# Mutating a nanobody against dethiobiotin synthetase

The target is dethiobiotin synthetase from Eggerthellaceae: MAAGGEASPAPFALLARAHIERLGVSKAEFCRRTLLSEKTYERIRYGRIADRPRPETVMQVCVGLGLPLPDAEELFNAAGYHLGGCVLHEAYRALLAQGGLTVYGCDAALRSLGLPPLARWAEEP

The starting binder is a nanobody, numbered sequentially along its chain: QVQLQESGGGLVQAGDSLRLSCAASGRTSSIFIMGWFRQAPGKEREFVAASSVETIRLDSVKGRFTISRNNAKNTVYLQMNSLKPEDTAVYYCVALLVVYDPATGRNTVTKYWGQGTQVTVSS

This is the structural model for those sequences.
């Protein structure tokens, strides 16, 4: 399946799904790389998200799929966010521009800058 | 592996400007973010500003401090305008590096700190 669904009403989900299919990433690999739940994968894959995903979720998708900065910017915009709209989102942009980082690596960088981490797993002491 | 040398601190009066510099040397090719933290007496070290290699800027001191970077010299600058006594602190340069960890087979992020430069703003 080469492209996202032509009838889906959720622009973020359409673009994310297109990248998942283009890259040939399985559900298991997606969840391993993004550190997102299978339930989150299902919501993205089927394009029926009524709520806008959190910026952290979008960031985890971008990093886990290894998207280059232009593709990541498009995905954030489709979710209703602007990379560079605040200090945190400018940090996301810098991490995405670097490339080659894992979600864990991005989380470590954010913590090193005193910025909010990406996910709850990092909330443990 | 990476050494950071700050300069440009000193004693100034409220309302003055200062420009801090931080030059990186050693294995600098893995540096992807350079920036500044500051630590006032009795307080925790706090984030001030950072810049990526792609010249993307991050700052937390609204409107008064501007970070810039000279990638050819591996040097980051902090332009500090309209200084106030509450800006008095030791200012530390930081560099974030991508480092391959052979024990885990994964890339990690490691940070290096400079020795700090004192900025004192008198009223």
């Amino acid at each position: 399946m080469a492209a996202g669904g032509e009838a889906s009403p959720a622009p973020f989900a359409l673009l994310a799904r297109a990248h998942i299919e283009r890259l040939g990433v399985s559900k298991a690999e997606f969840c391993r790389r993004t550190l997102l739940s299978e339930k989150t994968y299902e919501r993205i894959r089927y394009g029926r998200i009524a709520d806008r995903p959190r910026p952290e979720t979008v960031m985890q998708v971008c990093v886990g799929l290894g998207l280059p900065l232009p593709d990541a910017e498009e995905l954030f915009n489709a979710a209703g966010y602007h990379l560079g709209g605040c200090v945190l989102h400018e940090a996301y942009r810098a991490l995405l521009a670097q490339g080659g980082l894992t979600v864990y690596g991005c989380d470590a960088a954010l913590r090193s800058l005193g910025l909010p981490p990406l996910a709850r797993w990092a909330e443990e002491p | 592996q990476v050494q950071l040398q700050e300069s440009g601190g000193g004693l100034v009066q409220a309302g003055d400007s200062l420009r801090l510099s931080c030059a990186a040397s050693g294995r600098t090719s893995s540096i992807f973010i350079m920036g500044w933290f500051r630590q006032a007496p009795g307080k925790e070290r706090e984030f001030v500003a950072a810049s990526s290699v792609e010249t993307i800027r991050l700052d937390s001191v609204k409107g008064r401090f501007t970070i810039s970077r000279n990638n050819a010299k591996n040097t980051v600058y902090l332009q500090m305008n309209s200084l106030k006594p509450e800006d008095t602190a030791v200012y530390y340069c930081v560099a974030l590096l991508v480092v391959y960890d052979p024990a885990t087979g994964r890339n990690t992020v490691t940070k290096y700190w400079g020795q700090g430069t004192q900025v004192t703003v008198s009223s």

All structures and binding outcomes here are computed predictions, not measurements.

## Phe32 to Gln

In the binder's CDR1 loop, Phe32 rests against target Leu95, Gln98 and Leu101. With Gln in its place, does the binder still hold on as well?

Yes, about as well in the model, so the starting design remains the running best. Gln32 keeps only the Gln98 contact, and the binder shifts. Among other changes, its Phe47 reaches target Ala91 and Leu115, which may offset the loss of the ring.

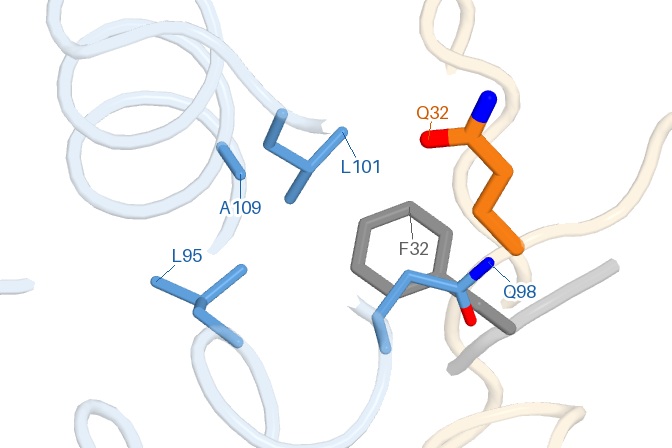
Phe32 to Gln beside target Leu95, Gln98, Leu101 and Ala109, with the old side chain gray, the new one orange and target residues blue. Throughout, dashed lines are the polar contacts of just the one model drawn; the discussion ignores those that don't recur across predictions.

## Leu58 to Pro

Binder Leu58, in CDR2, touches target Glu90 and Ala91. Does Pro here make a better binder than the running best?

Yes, it is predicted to bind better, and it becomes the running best. Pro58 makes no lasting contact, while binder Ile56 trades target Arg93 for Glu90. Proline restricts the backbone and takes up less room, either of which may help the loop settle.

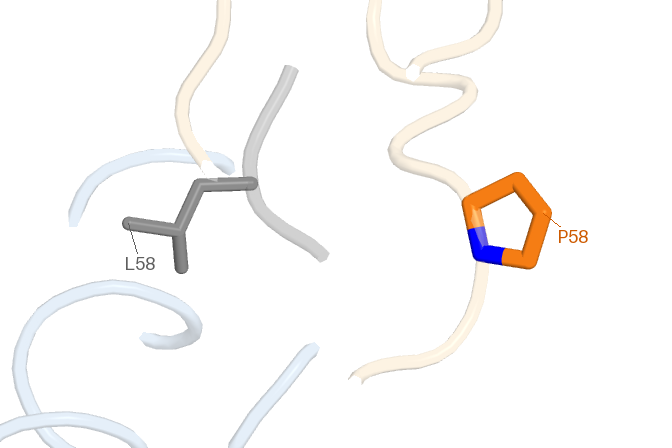
Leu58 to Pro, with the old binder overlaid on the new pose and no target residue close enough to draw.

## Phe32 to Tyr, Ile33 to Met, Ser52 to Val, Val98 to Met

Binder Phe32 touches target Leu95 and Gln98, Ile33 meets target Leu113, Ser52 grazes target Ala94, and Val98 in CDR3 meets target Leu101. Would these mutations make the complex more or less stable?

Far less stable, by prediction, and they are dropped. The model cannot place the binder reliably. All four side chains grow, so crowding is plausible, but no single mutation can be blamed.

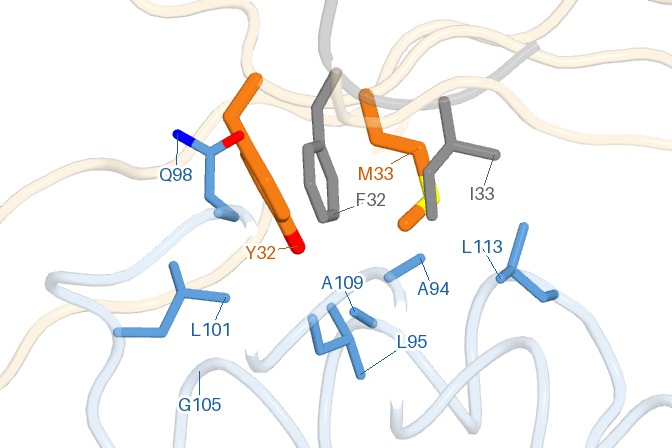
Phe32 to Tyr and Ile33 to Met, with target residues including Leu95, Gln98, Leu101 and Leu113.

## Phe32 to Leu, Leu96 to Asp, Gly105 to Pro, Lys111 to Asn

Binder Phe32 lies against target Leu95 and Gln98. In CDR3, Leu96 touches target Ser112 and Leu113, Gly105 grazes target Thr102, and Lys111 hydrogen-bonds to the backbone of target Ser112. Would these mutations help or hurt?

They hurt predicted binding badly and are discarded. No dependable pose emerges. Burying Asp against a leucine is a likely cost, though removing Lys111 or stiffening the loop could also matter.

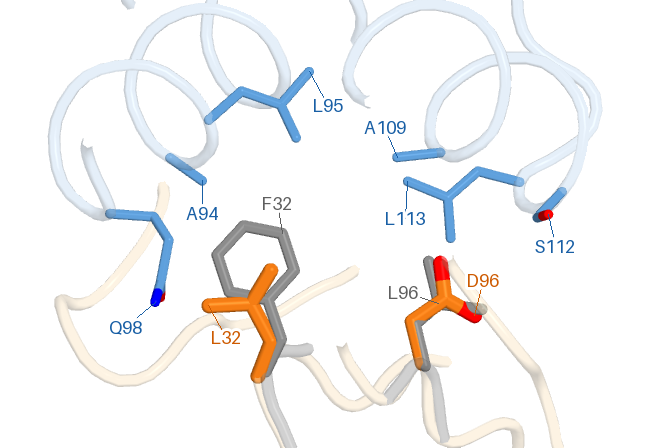
Phe32 to Leu and Leu96 to Asp, overlaid on the earlier pose near target Leu95, Gln98, Ser112 and Leu113.

## Pro58 to Ala, Thr110 to Asp

Neither binder Pro58 in CDR2 nor Thr110 in CDR3 touches the target consistently. Hypothetically, would these mutations make binding worse or better?

Better, the model predicts, and both carry forward. Ala58 just brushes target Val87, and Asp110 finds no regular partner. The contacts do not explain the gain, but proline is evidently dispensable.

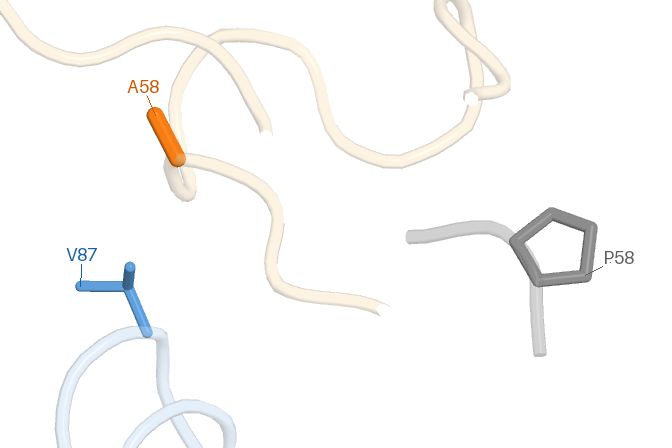
Pro58 to Ala near target Val87, with the old binder overlaid on the new pose.

## Arg57 to Tyr, Val98 to Leu

Binder Arg57 in CDR2 hydrogen-bonds through its backbone to target Glu90, while binder Val98 touches target Leu101. In the model, do these mutations tighten or loosen the complex?

They tighten the modelled complex, giving a new running best. Both contacts persist, although binder Arg106 loses its hydrogen bond to target Tyr104. The longer Leu98 may fit Leu101 more snugly, but its effect cannot be separated from that of Tyr57.

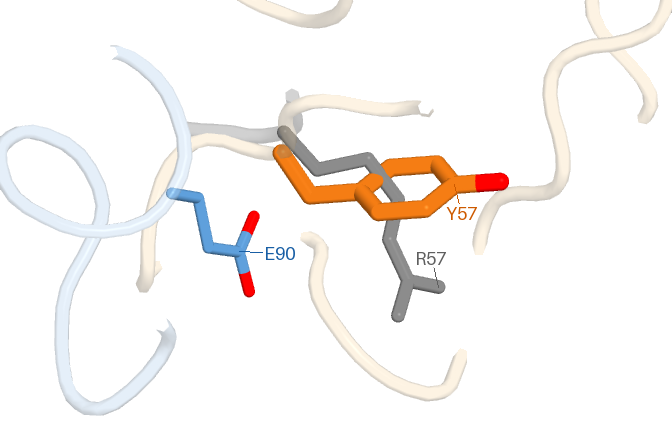
Arg57 to Tyr beside target Glu90.

## Phe32 to Tyr, Ile33 to Asn

Binder Phe32 now touches target Gln98 and Ala109, and its neighbour Ile33 meets target Leu113. Does this variant hold on as well as before?

No, it is expected to hold on far less well and is set aside. Its placement is uncertain. Both mutations bring polar groups to a largely nonpolar patch, where they may shed water without finding hydrogen-bond partners.

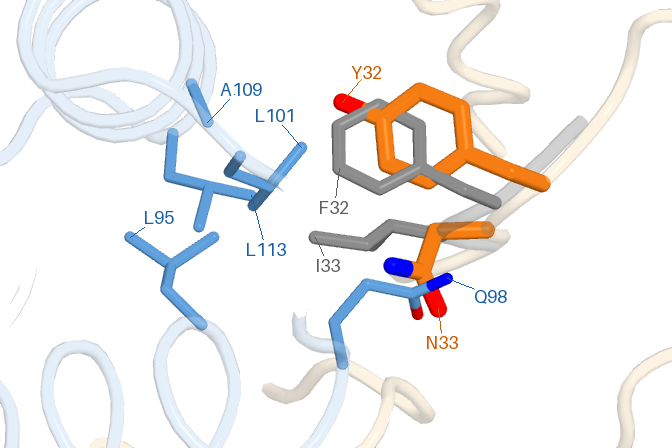
Phe32 to Tyr and Ile33 to Asn, overlaid on the earlier pose near target Leu95, Gln98, Ala109 and Leu113.

## Tyr57 to Val, Leu96 to Gly

Binder Tyr57 bonds through its backbone to target Glu90, and binder Leu96 covers target Ser112 and Leu113. Is this variant a better binder than the running best?

No, it is a much poorer binder in the model, with no trustworthy pose, and is not kept. Glycine probably leaves a hollow over Leu113, though Val57 may contribute too.

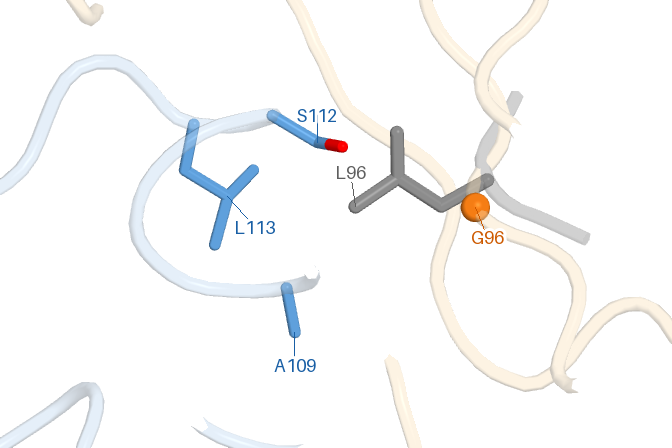
Leu96 to Gly beside target Ala109, Ser112 and Leu113.

## Thr55 to Arg, Tyr57 to Lys

In the binder's CDR2, Thr55 grazes target Glu90 and the Tyr57 backbone bonds to it. With two positive side chains here, would the complex be more or less stable?

Less stable, as computed, so the running best stands. Lys57 keeps the backbone bond, while Arg55 makes no lasting contact. Neither forms a salt bridge with Glu90, so the added charge seems to earn nothing.

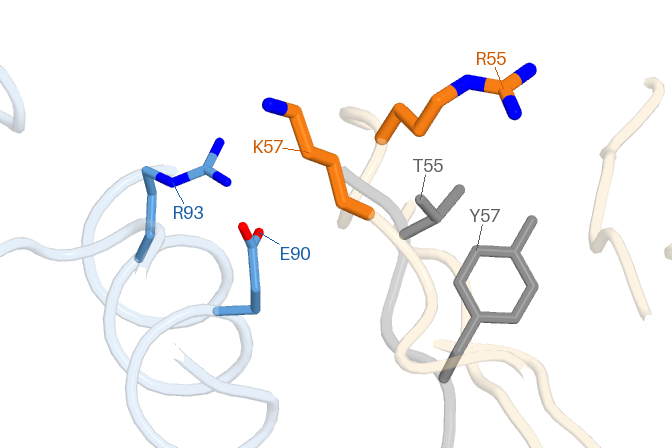
Thr55 to Arg and Tyr57 to Lys near target Glu90 and Arg93, with the old binder overlaid on the new pose.

## Glu54 to Leu, Tyr100 to Thr, Pro102 to Val, Ala103 to Gly

Binder Glu54 in CDR2 forms a salt bridge with target Arg93 and touches target Ala94 and Ala97. The three CDR3 residues have no regular target contact. Would these mutations help or hurt?

They help predicted binding, and all four are kept. Leu54 gives up the salt bridge but lies against the same three residues, where the alanines and the arginine's carbon chain plausibly suit it. Binder Asn107 gains a hydrogen bond to the target Thr102 backbone and contacts with target Thr102 and Gly105. The benefit could therefore come from either loop.

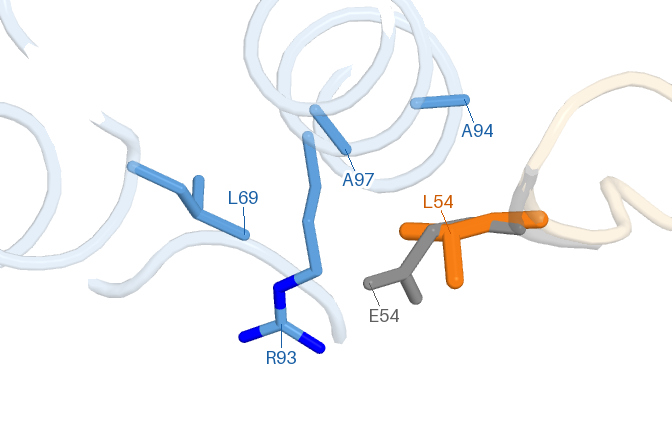
Glu54 to Leu among target Leu69, Arg93, Ala94 and Ala97.

## Ile33 to Leu, Ile56 to Thr, Asp59 to Ile, Gly105 to Glu

Binder Ile33 meets target Leu113, and Ile56 in CDR2 sits on target Glu90, Ala91 and Ala94. Binder Asp59 grazes target Cys86 and Val87, as binder Gly105 does target Thr102. Would these mutations make binding worse or better?

Far worse, the model predicts, and none is kept. Leu33 retains its contact and positions 59 and 105 remain peripheral, but Thr56 loses both alanines. Binder Tyr57 loses its bond to target Glu90, Phe47 leaves target Leu113, and Asn107 leaves target Gly105. The smaller, more polar Thr56 may be unseating the loop.

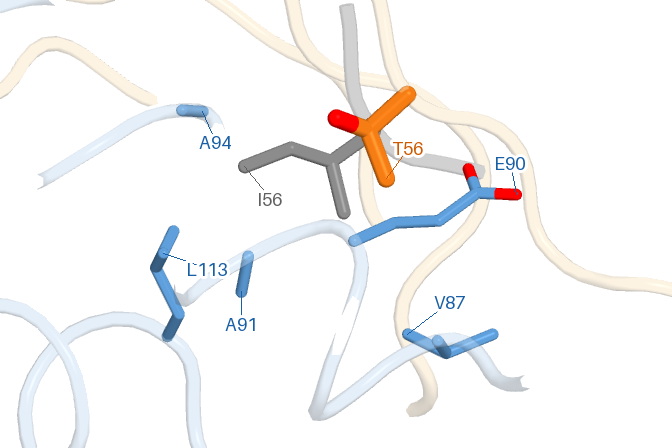
Ile56 to Thr among target Val87, Glu90, Ala91, Ala94 and Leu113.

## Val53 to Asp, Ile56 to Val, Gly105 to Gln, Arg106 to Met

In CDR2, Val53 touches target Ala97 and Gln98, and Ile56 spans target Glu90, Ala91 and Ala94. In CDR3, Gly105 brushes target Thr102 and Arg106 rests on target Tyr104. Do these mutations tighten or loosen the complex?

They loosen the modelled complex and are dropped. Met106 keeps its contact and Gln105 only skims the target. Asp53 makes faint contact, Val56 misses target Ala94, and the binder loses both Ile33's contact with Leu113 and Tyr57's bond to Glu90. Reduced nonpolar coverage of the target helix is a likely cause.

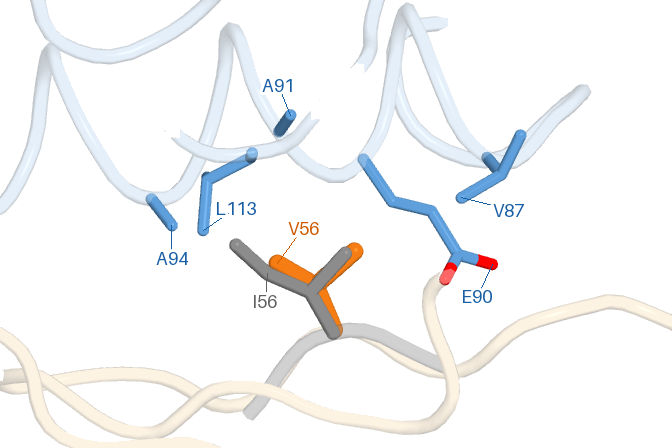
Ile56 to Val among target Val87, Glu90, Ala91, Ala94 and Leu113.

## Phe32 to Trp, Ala50 to Phe, Ile56 to Pro, Gly105 to Tyr

Binder Phe32 touches target Gln98 and Ala109, and Ile56 covers target Glu90, Ala91 and Ala94. Binder Ala50 and Gly105 graze target Leu113 and Thr102, respectively. Does this variant hold on as well as before?

No, its predicted hold is far weaker, and it is discarded. The model finds no convincing arrangement. Three bulkier side chains may crowd the interface, and proline may distort CDR2.

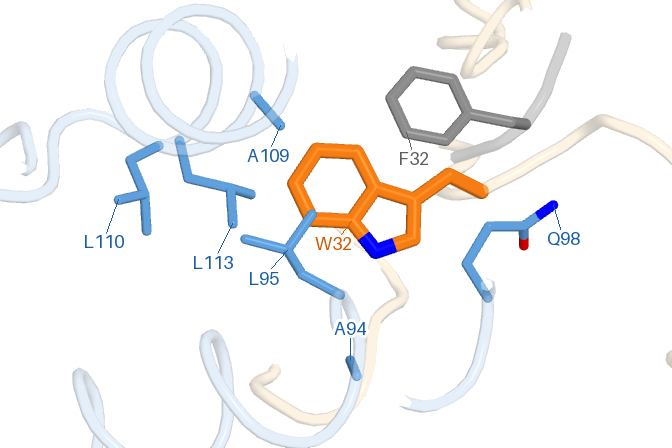
Phe32 to Trp, with target residues including Leu95, Gln98, Ala109 and Leu113.

## Ile33 to Val, Tyr57 to Arg, Asp59 to Tyr, Gly105 to Glu

Binder Ile33 touches target Leu113, and the Tyr57 backbone bonds to target Glu90. Binder Asp59 skims target Cys86 and Val87, and binder Gly105 skims target Thr102. Is this variant the better binder?

No, it is predicted to be much poorer, so the running best stays. Without a reliable pose, the contacts cannot say why. An earlier large loss also replaces Asp59 and introduces Glu105, but both variants alter Ile33 too.

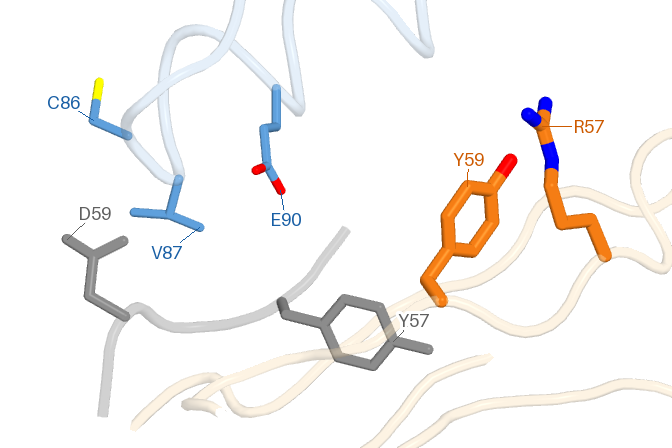
Asp59 to Tyr and Tyr57 to Arg, overlaid on the earlier pose near target Cys86, Val87 and Glu90.

## Ala58 to Trp, Asn107 to Thr

Binder Ala58 brushes target Val87. Asn107 in CDR3 hydrogen-bonds to the backbone and side chain of target Thr102 and touches target Gly105. Would these mutations make the complex more or less stable?

Much less stable in the model, and neither is kept. Thr107 loses the Thr102 bonds, making only a backbone bond to target Gly105. Trp58 presses on Val87, while binder Ile56 and Tyr57 lose target Glu90. Lost hydrogen bonds and a crowded CDR2 may both contribute.

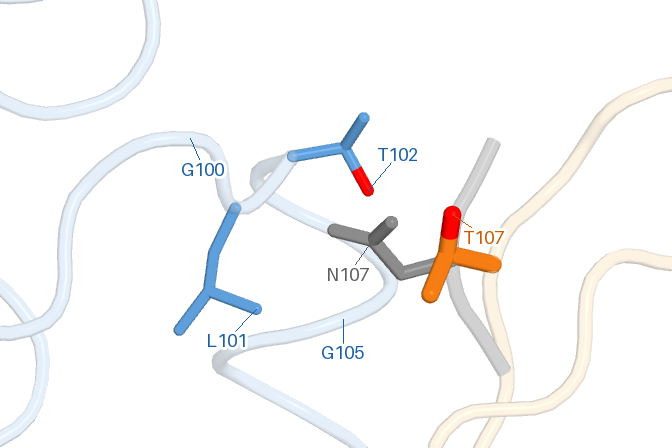
Asn107 to Thr beside target Gly100, Leu101, Thr102 and Gly105.

## Ser30 to Asn, Leu97 to Gly

Binder Ser30 in CDR1 and Leu97 in CDR3 make no lasting target contact. Would mutating them help or hurt?

It helps, by prediction, and this variant becomes the running best. Neither new residue touches the target consistently, so contacts do not explain the gain. An effect on loop shape is possible.

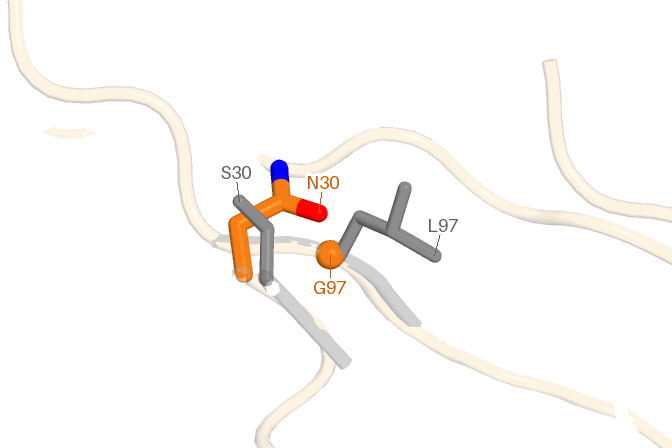
Ser30 to Asn and Leu97 to Gly, with no target residue close enough to draw.

## What the predictions favor

The overall best design is: QVQLQESGGGLVQAGDSLRLSCAASGRTSNIFIMGWFRQAPGKEREFVAASSVLTIYADSVKGRFTISRNNAKNTVYLQMNSLKPEDTAVYYCVALGLVTDVGTGRNTVDKYWGQGTQVTVSS

It is predicted to bind far better than the start. It carries Ser30 to Asn, Glu54 to Leu, Arg57 to Tyr, Leu58 to Ala, Leu97 to Gly, Val98 to Leu, Tyr100 to Thr, Pro102 to Val, Ala103 to Gly and Thr110 to Asp.

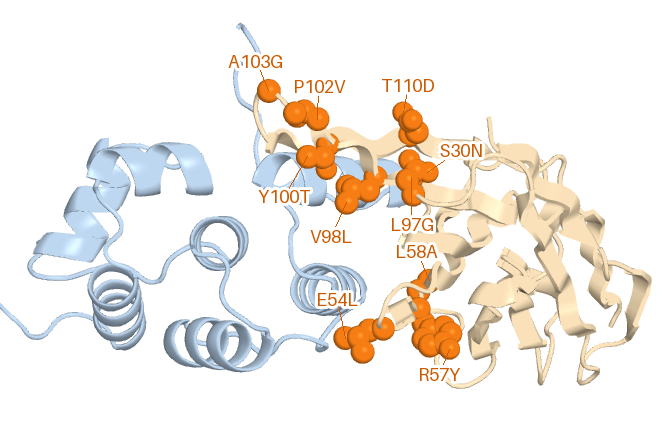
The final complex, with the target pale blue, the binder pale orange and side chains that differ from the start as orange spheres.

The predictions favor nonpolar side chains against the target's helices. Binder Val53, Leu54 and Ile56 cover the alanine-rich face from target Glu90 to Gln98. Binder Leu96 and framework Phe37 and Phe47 gather around target Leu113, while binder Phe32 and Leu98 meet target Leu101. Gln is also tolerated at position 32 in the starting design.

Polar contacts complete the favored interface. Target Glu90 pairs with the binder's Tyr57 backbone and forms a salt bridge with framework Lys62. Binder Asn107 hydrogen-bonds to target Thr102, and binder Lys111 to the backbone of target Ser112.

Most mutations come in groups, so the warnings are inferences. The predictions disfavor variants that shrink binder Ile56, put Asp or Gly at 96, replace Ile33 or Asn107, enlarge Phe32, put Trp at 58, or add positive charge at 55 and 57.